The target is a DUF721 domain-containing protein from Salinivirgaceae, possibly a single domain of it.

Target sequence: MRRSNESSLGDLIDNWLKNHDKRSPIVKAHVVNRWEDFVGKMAARYTDYVKFDGDKLIVKMKSAVARRELEMIKTPLIEKINQEAGSEVVADIEFSS

Starting nanobody, numbered sequentially along the chain: QVQLVESGGGLVQAGGSLRLSCAASRRDSSIFYMAWFRQAPGKEREFVAKIYLSIGSTTYGDSVKGRFTISRDKGKNTVYLQMDSLKPEDTAVYYCAARDWVEVGGLLGRKDYWGQGTQVTVSS

All structures and outcomes here are computed, and none has been checked by experiment.

The first design combines p.Glu103Pro, p.Leu108Ala and p.Arg110Val in the nanobody's CDR3. Glu103 hydrogen-bonds to target Tyr46, Leu108 rests against target Tyr46 and Ser63, and Arg110 touches target Val65 and forms a salt bridge with target Glu69. The modelled interface deteriorates, so the starting sequence is kept. Pro103 only grazes Tyr46, Ala108 stays near Tyr46 and Ser63, and Val110 retains just Val65. Losing the polar side-chain bonds may matter, but no mutation is isolated.

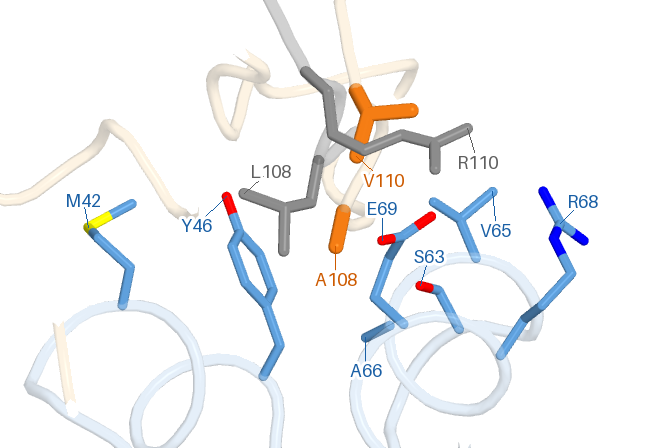
Mutations p.Leu108Ala and p.Arg110Val near target Tyr46, Ser63, Val65 and Glu69, with old side chains gray, new ones orange and target residues blue. The close-ups each come from a single predicted structure, whose polar contacts are dashed; the text follows the consensus of the predictions, so the two can differ.

In CDR2, p.Ile55Ala shortens a side chain that lies against target Ile73, Pro76, Leu77 and Lys80. The predicted effect is strongly negative, and no reliable binding arrangement emerges. A methyl group is probably too small to cover this largely hydrophobic helix face.

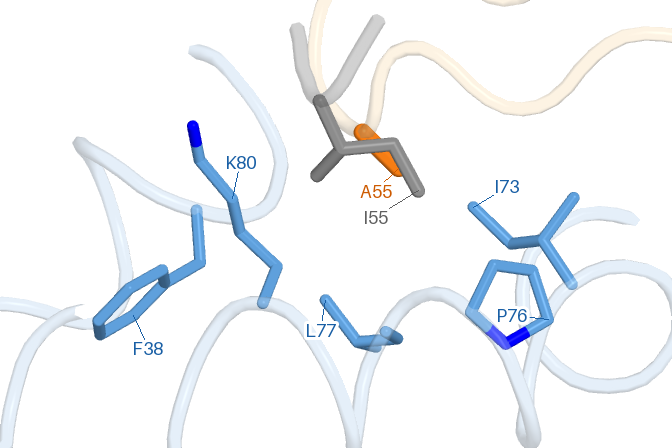
Mutation p.Ile55Ala beside target Ile73, Pro76, Leu77 and Lys80.

Next come p.Ser54Trp, p.Arg99His and p.Trp101Val together. Ser54 hydrogen-bonds to the backbone of target Phe38, Arg99 pairs with target Glu69, and Trp101 covers target Met42, Val65, Ala66 and Glu69. This design is predicted to bind far more weakly and cannot be placed with confidence. Crowding at 54, a lost charge at 99 and a smaller surface at 101 could each contribute.

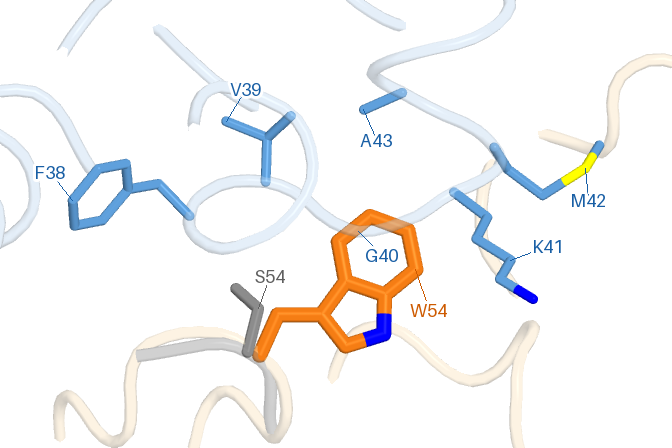
Mutation p.Ser54Trp, overlaid on the earlier design's pose, near target Phe38, Val39 and Gly40.

Another design joins p.Ser29Asp in CDR1 with p.Ser54Asn and p.Arg110Gln. Ser29 has no stable partner, Ser54 touches target Phe38 and Val39, and Arg110 pairs with target Glu69 while lying close to the positive target Arg68. The modelled interaction gets stronger, making this the best design so far. Asp29 brushes target Lys41, Asn54 touches Val39, and Gln110 keeps Val65 and hydrogen-bonds to Glu69. Neutral glutamine may hold Glu69 without being repelled by Arg68, though the credit cannot be divided.

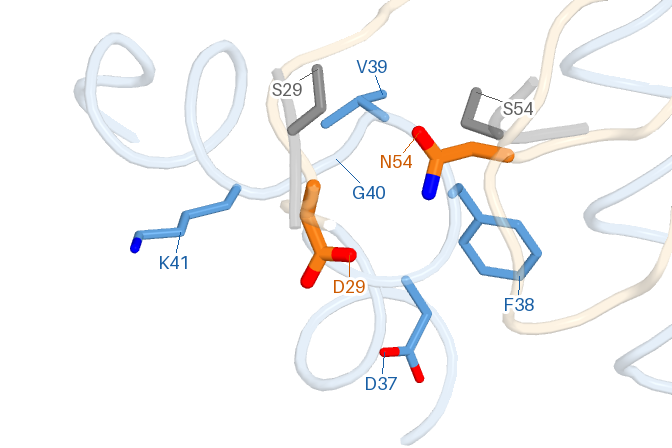
Mutations p.Ser54Asn and p.Ser29Asp beside the target stretch from Asp37 to Lys41.

On that background, p.Leu108Met replaces the branched side chain touching target Tyr46 and Ser63. The modelled interface deteriorates sharply. Met108 keeps those partners and also reaches target Met42 and Ala66, while the backbone of binder Gly106 loses a hydrogen bond to Tyr46. The contacts do not readily explain so large a drop; leucine's particular shape may suit the site better than a flexible chain.

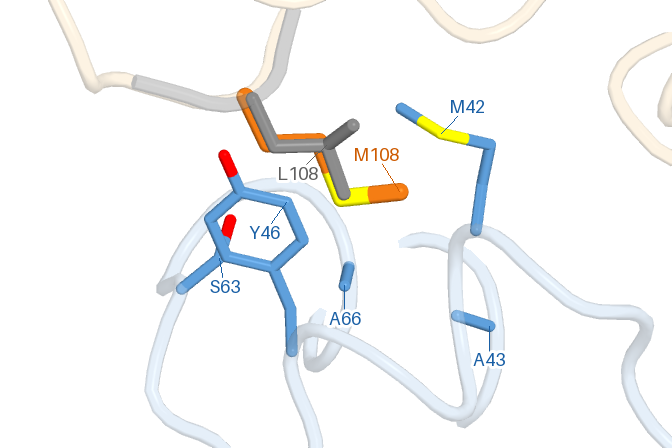
Mutation p.Leu108Met among target Met42, Tyr46, Ser63 and Ala66.

The neighboring mutation p.Leu107Tyr alters a CDR3 residue that only skims target Tyr46. The predicted effect is positive, and Tyr107 joins the best design so far. The new ring also has little contact with Tyr46. Elsewhere, binder Glu103 gains target Met42, and the bond from binder Gly106 to Tyr46 disappears. Any benefit is probably indirect, perhaps through the shape of the loop.

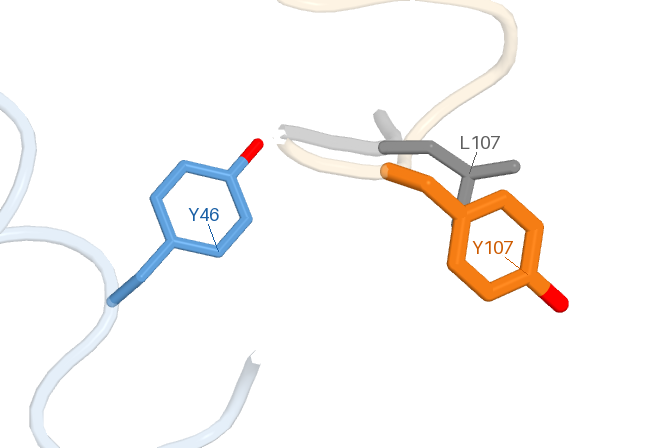
Mutation p.Leu107Tyr near target Tyr46.

With p.Arg99Ile, a hydrophobic residue replaces the CDR3 arginine that forms a salt bridge with target Glu69. The modelled interaction gets weaker, and Arg99 stays. Ile99 finds no lasting partner, and binder Gln110 loses its own hydrogen bond to Glu69. That carboxylate appears to need polar partners, with the arginine perhaps holding it in position for the glutamine.

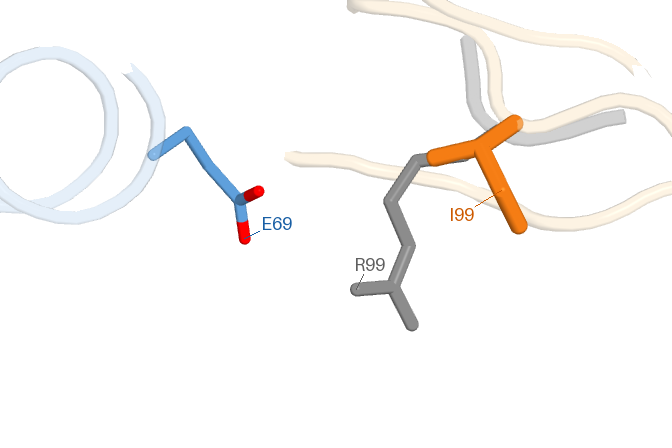
Mutation p.Arg99Ile near target Glu69.

The mutations p.Tyr52Trp, p.Ser57Gly and p.Glu103Ser are made together. In CDR2, Tyr52 touches target Ile73 and Ser57 touches target Pro76, while Glu103 lies against target Met42 and hydrogen-bonds to target Tyr46. The predicted effect is heavily negative, with no dependable model of the complex. A bulkier ring, a more flexible backbone and a shortened polar side chain are all possible causes.

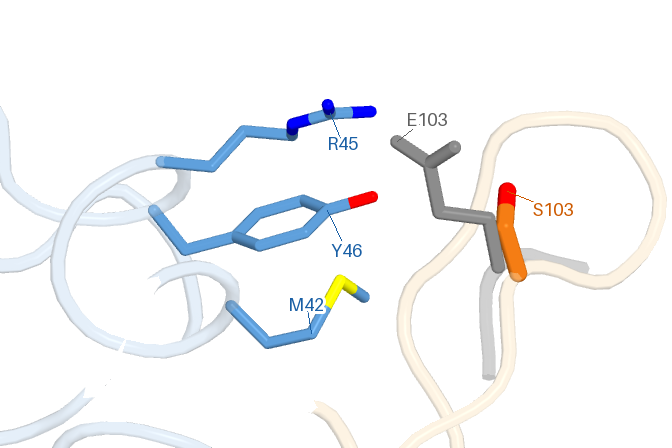
Mutation p.Glu103Ser near target Met42, Arg45 and Tyr46.

Back in CDR1, p.Asp29His changes a residue in marginal contact with target Lys41. The design is predicted to bind more weakly than the best design so far. His29 makes no consistent contact, and binder Asn54 loses a hydrogen bond it now makes to the backbone of target Asp37. A negative charge near the lysine may help even with little direct contact.

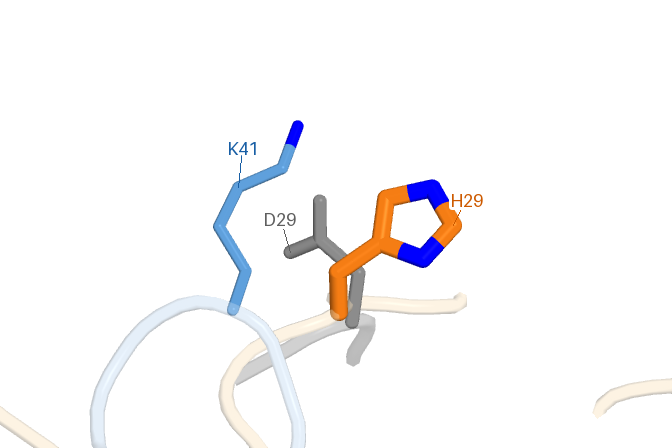
Mutation p.Asp29His near target Lys41.

The mutation p.Asn54Thr replaces the CDR2 amide that bonds to the backbone of target Asp37. The modelled interface deteriorates, so Asn54 is retained. Thr54 bonds to the backbone of target Phe38 and touches target Val39, much as the original serine does. Asparagine's longer reach may allow a better-placed bond at this helix end.

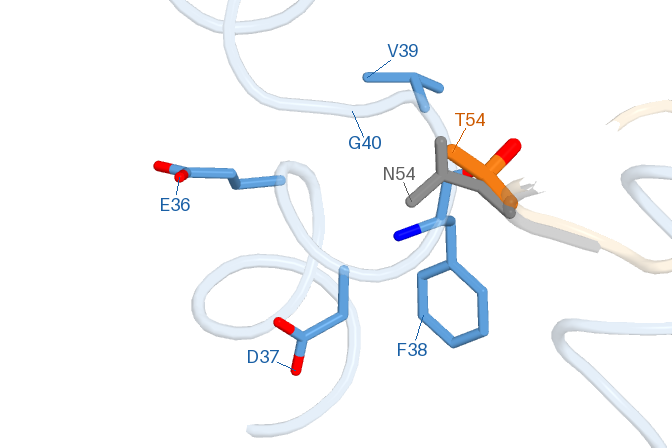
Mutation p.Asn54Thr beside target Asp37, Phe38 and Val39.

The next design carries p.Ser30Lys and p.Phe32Leu in CDR1, plus the reversion p.Tyr107Leu. Ser30 grazes target Met42, Phe32 spans target Glu69, Leu70 and Ile73, and Tyr107 skims target Tyr46. The modelled interaction gets much weaker. Lys30 settles against Met42, but Leu32 reaches only Glu69, and the bond from binder Asn54 to target Asp37 is lost. Reduced hydrophobic cover at 32 plausibly adds to the cost of undoing Tyr107.

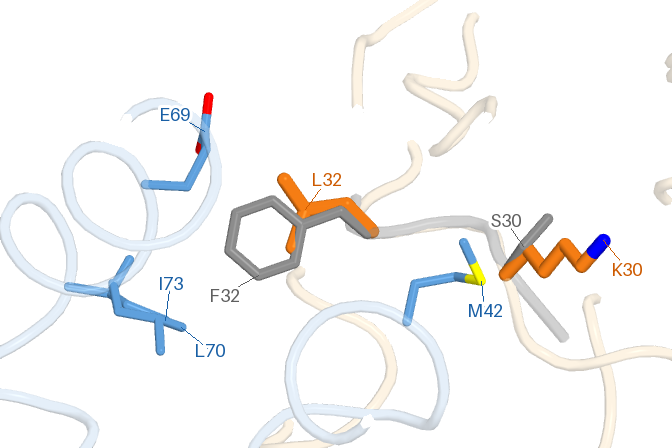
Mutations p.Phe32Leu and p.Ser30Lys near target Met42, Glu69, Leu70 and Ile73.

In CDR2, p.Ser57Tyr enlarges a small residue that touches target Pro76. The modelled interface improves, and this becomes the best design so far. Tyr57 lies against both Pro76 and target Ile73, and binder Gly106 regains its backbone bond to target Tyr46. The ring probably covers nonpolar helix surface that serine leaves exposed.

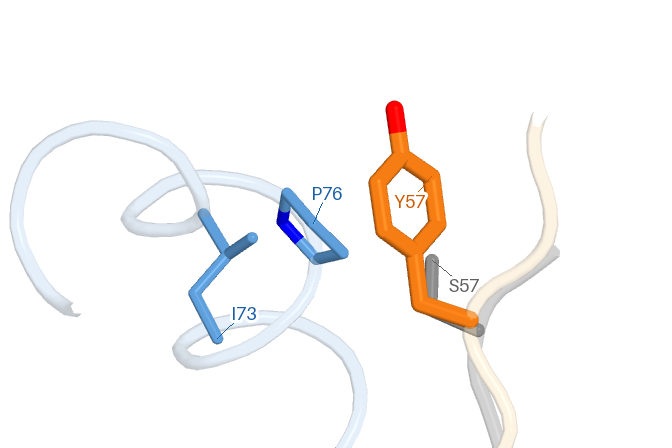
Mutation p.Ser57Tyr beside target Ile73 and Pro76.

The mutation p.Leu108Asp puts a charge where leucine now meets target Met42, Tyr46 and Ser63. Predicted binding is far weaker. Asp108 hydrogen-bonds to Ser63 and still touches Tyr46 but gives up Met42, and contacts shift in CDR1 and CDR2. The new bond probably cannot repay the cost of moving a carboxylate from water into a rather nonpolar site.

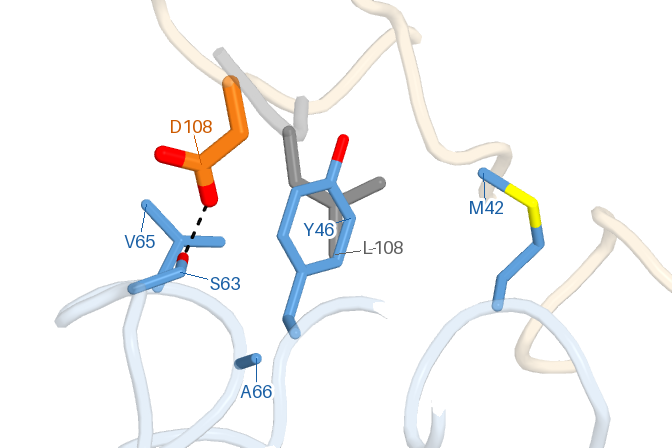
Mutation p.Leu108Asp among target Met42, Tyr46 and Ser63.

At the same position, p.Leu108Val shortens the side chain touching target Met42, Tyr46 and Ser63 while keeping it hydrophobic. The predicted effect is strongly negative, and Leu108 remains. Val108 falls short of Met42, and binder Ile55 trades target Phe38 and Leu77 for Ile73. Together with the methionine result, this suggests that length and branching matter here as well as hydrophobicity.

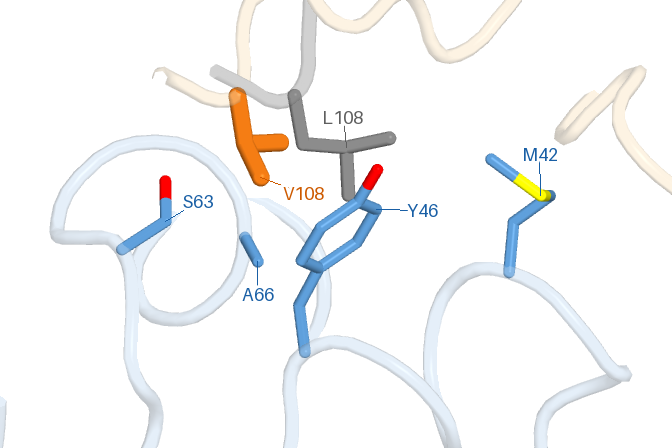
Mutation p.Leu108Val among target Met42, Tyr46, Ser63 and Ala66.

In CDR2, p.Tyr52Gln exchanges the ring resting on target Ile73 for a polar chain. The modelled interface deteriorates markedly. Gln52 still touches Ile73, but binder Asn54 loses its bond to target Asp37. A flexible amide is likely a poor cover for isoleucine and may give the loop less support.

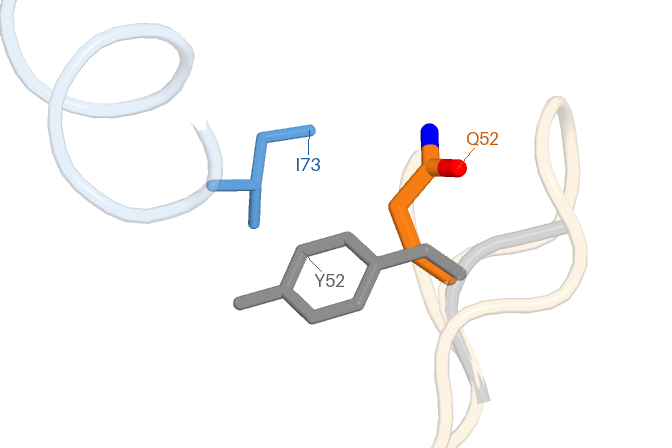
Mutation p.Tyr52Gln beside target Ile73.

The mutation p.Tyr52Leu sets an aliphatic side chain in place of the same ring on target Ile73. The modelled interaction gets weaker, though less so than with glutamine, and Tyr52 is kept. Leu52 maintains the contact, but binder Tyr57 no longer reaches Ile73. Hydrophobicity seems to supply part of what is needed, while the ring may also position its neighbor.

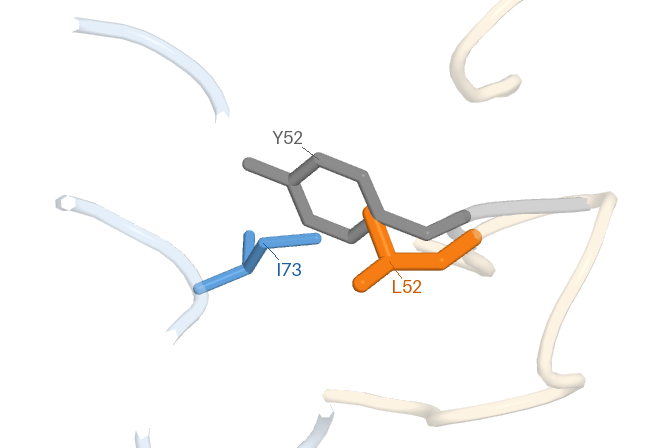
Mutation p.Tyr52Leu beside target Ile73.

With p.Ile55Tyr, a ring replaces the CDR2 side chain now nestled among target Phe38, Pro76, Leu77 and Lys80. The design is predicted to bind much more weakly. Tyr55 keeps Leu77 but otherwise moves to target Val39 and Ile73, while binder Asn54 loses target Asp37 and binder Leu108 loses target Met42. As alanine also fares badly, the site appears to fit a medium-sized hydrophobic residue.

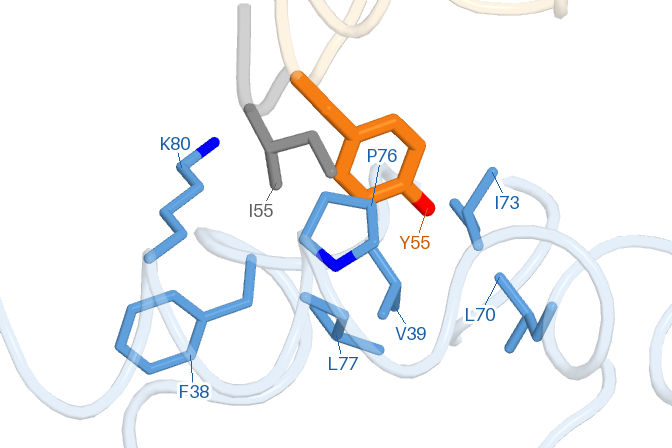
Mutation p.Ile55Tyr among target Phe38, Val39, Ile73, Pro76, Leu77 and Lys80.

Another design combines p.Tyr57Phe, p.Glu103Gln and p.Leu108Ser. Tyr57 covers target Ile73 and Pro76. Glu103 and Leu108 both touch target Met42 and Tyr46, and Glu103 now also forms a salt bridge with target Arg45. The predicted effect is severely negative, and no trustworthy pose is found. Given the other results at 108, serine is a likely cause, but the lost charge at 103 or hydroxyl at 57 may contribute.

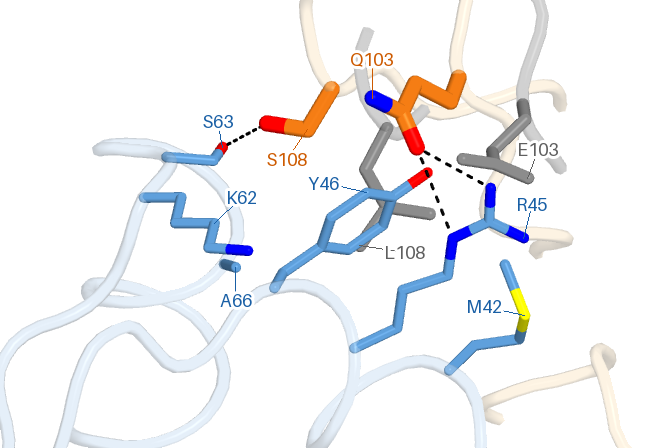
Mutations p.Leu108Ser and p.Glu103Gln near target Met42, Arg45, Tyr46 and Ser63.

The mutations p.Ser30Trp, p.Phe32Leu and p.Tyr57Ile are introduced together. Ser30 lightly touches target Met42, Phe32 lies across target Glu69, Leu70 and Ile73, and Tyr57 meets target Ile73 and Pro76. The modelled interface deteriorates greatly. Trp30 contacts Met42, and Leu32 again keeps only Glu69. Ile57 extends to target Leu77, while binder Ile55 loses Pro76 and Leu77. Competition between the isoleucines and loss of the ring at 32 are both plausible, and neither is isolated.

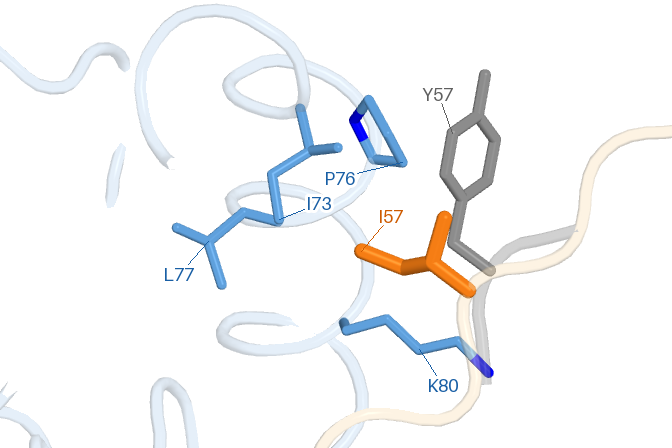
Mutation p.Tyr57Ile near target Ile73, Pro76, Leu77 and Lys80.

The best design overall carries p.Ser29Asp, p.Ser54Asn, p.Ser57Tyr, p.Leu107Tyr and p.Arg110Gln. Its interface is modelled with confidence, and it is predicted to bind much more tightly than the starting nanobody.

Final sequence: QVQLVESGGGLVQAGGSLRLSCAASRRDDSIFYMAWFRQAPGKEREFVAKIYLNIGYTTYGDSVKGRFTISRDKGKNTVYLQMDSLKPEDTAVYYCAARDWVEVGGYLGQKDYWGQGTQVTVSS

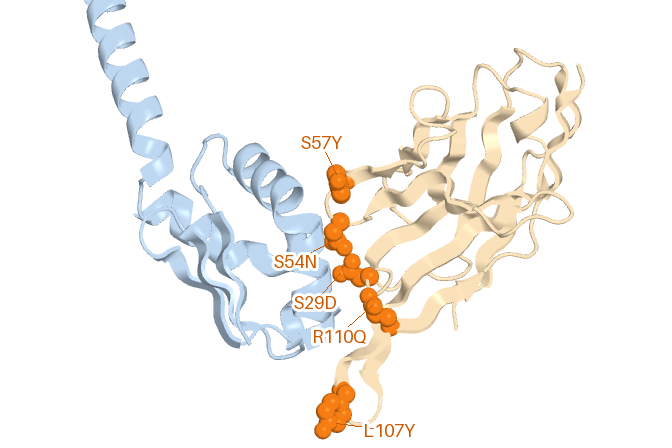
The final complex, with the target pale blue, the binder pale orange and side chains that differ from the start as orange spheres.

The predictions favor closely fitted hydrophobic cover of the target's helices. Binder Ile55 suits the patch formed by target Phe38, Pro76, Leu77 and Lys80, tyrosines at 52 and 57 suit target Ile73, and leucine at 108 suits target Met42, Tyr46 and Ser63. Binder Phe32, over target Glu69, Leu70 and Ile73, and binder Trp101, over target Met42, Val65, Ala66 and Glu69, also look worth keeping, though neither is changed alone. Tyrosine is preferred to leucine at 107 for reasons the contacts leave unclear.

Around that core, the models favor polar partners: binder Arg99 for target Glu69, Asn54 for the backbone of target Asp37, and Asp29 near target Lys41. Binder Gln110 at target Glu69 and Glu103 at target Arg45 and Tyr46 fit this pattern, with evidence only from combined mutations. The predictions argue against shrinking or enlarging Ile55, replacing Leu108 even with a similar residue, removing the ring at 52, or making 99 nonpolar. Extra contacts alone do not ensure a better modelled interface.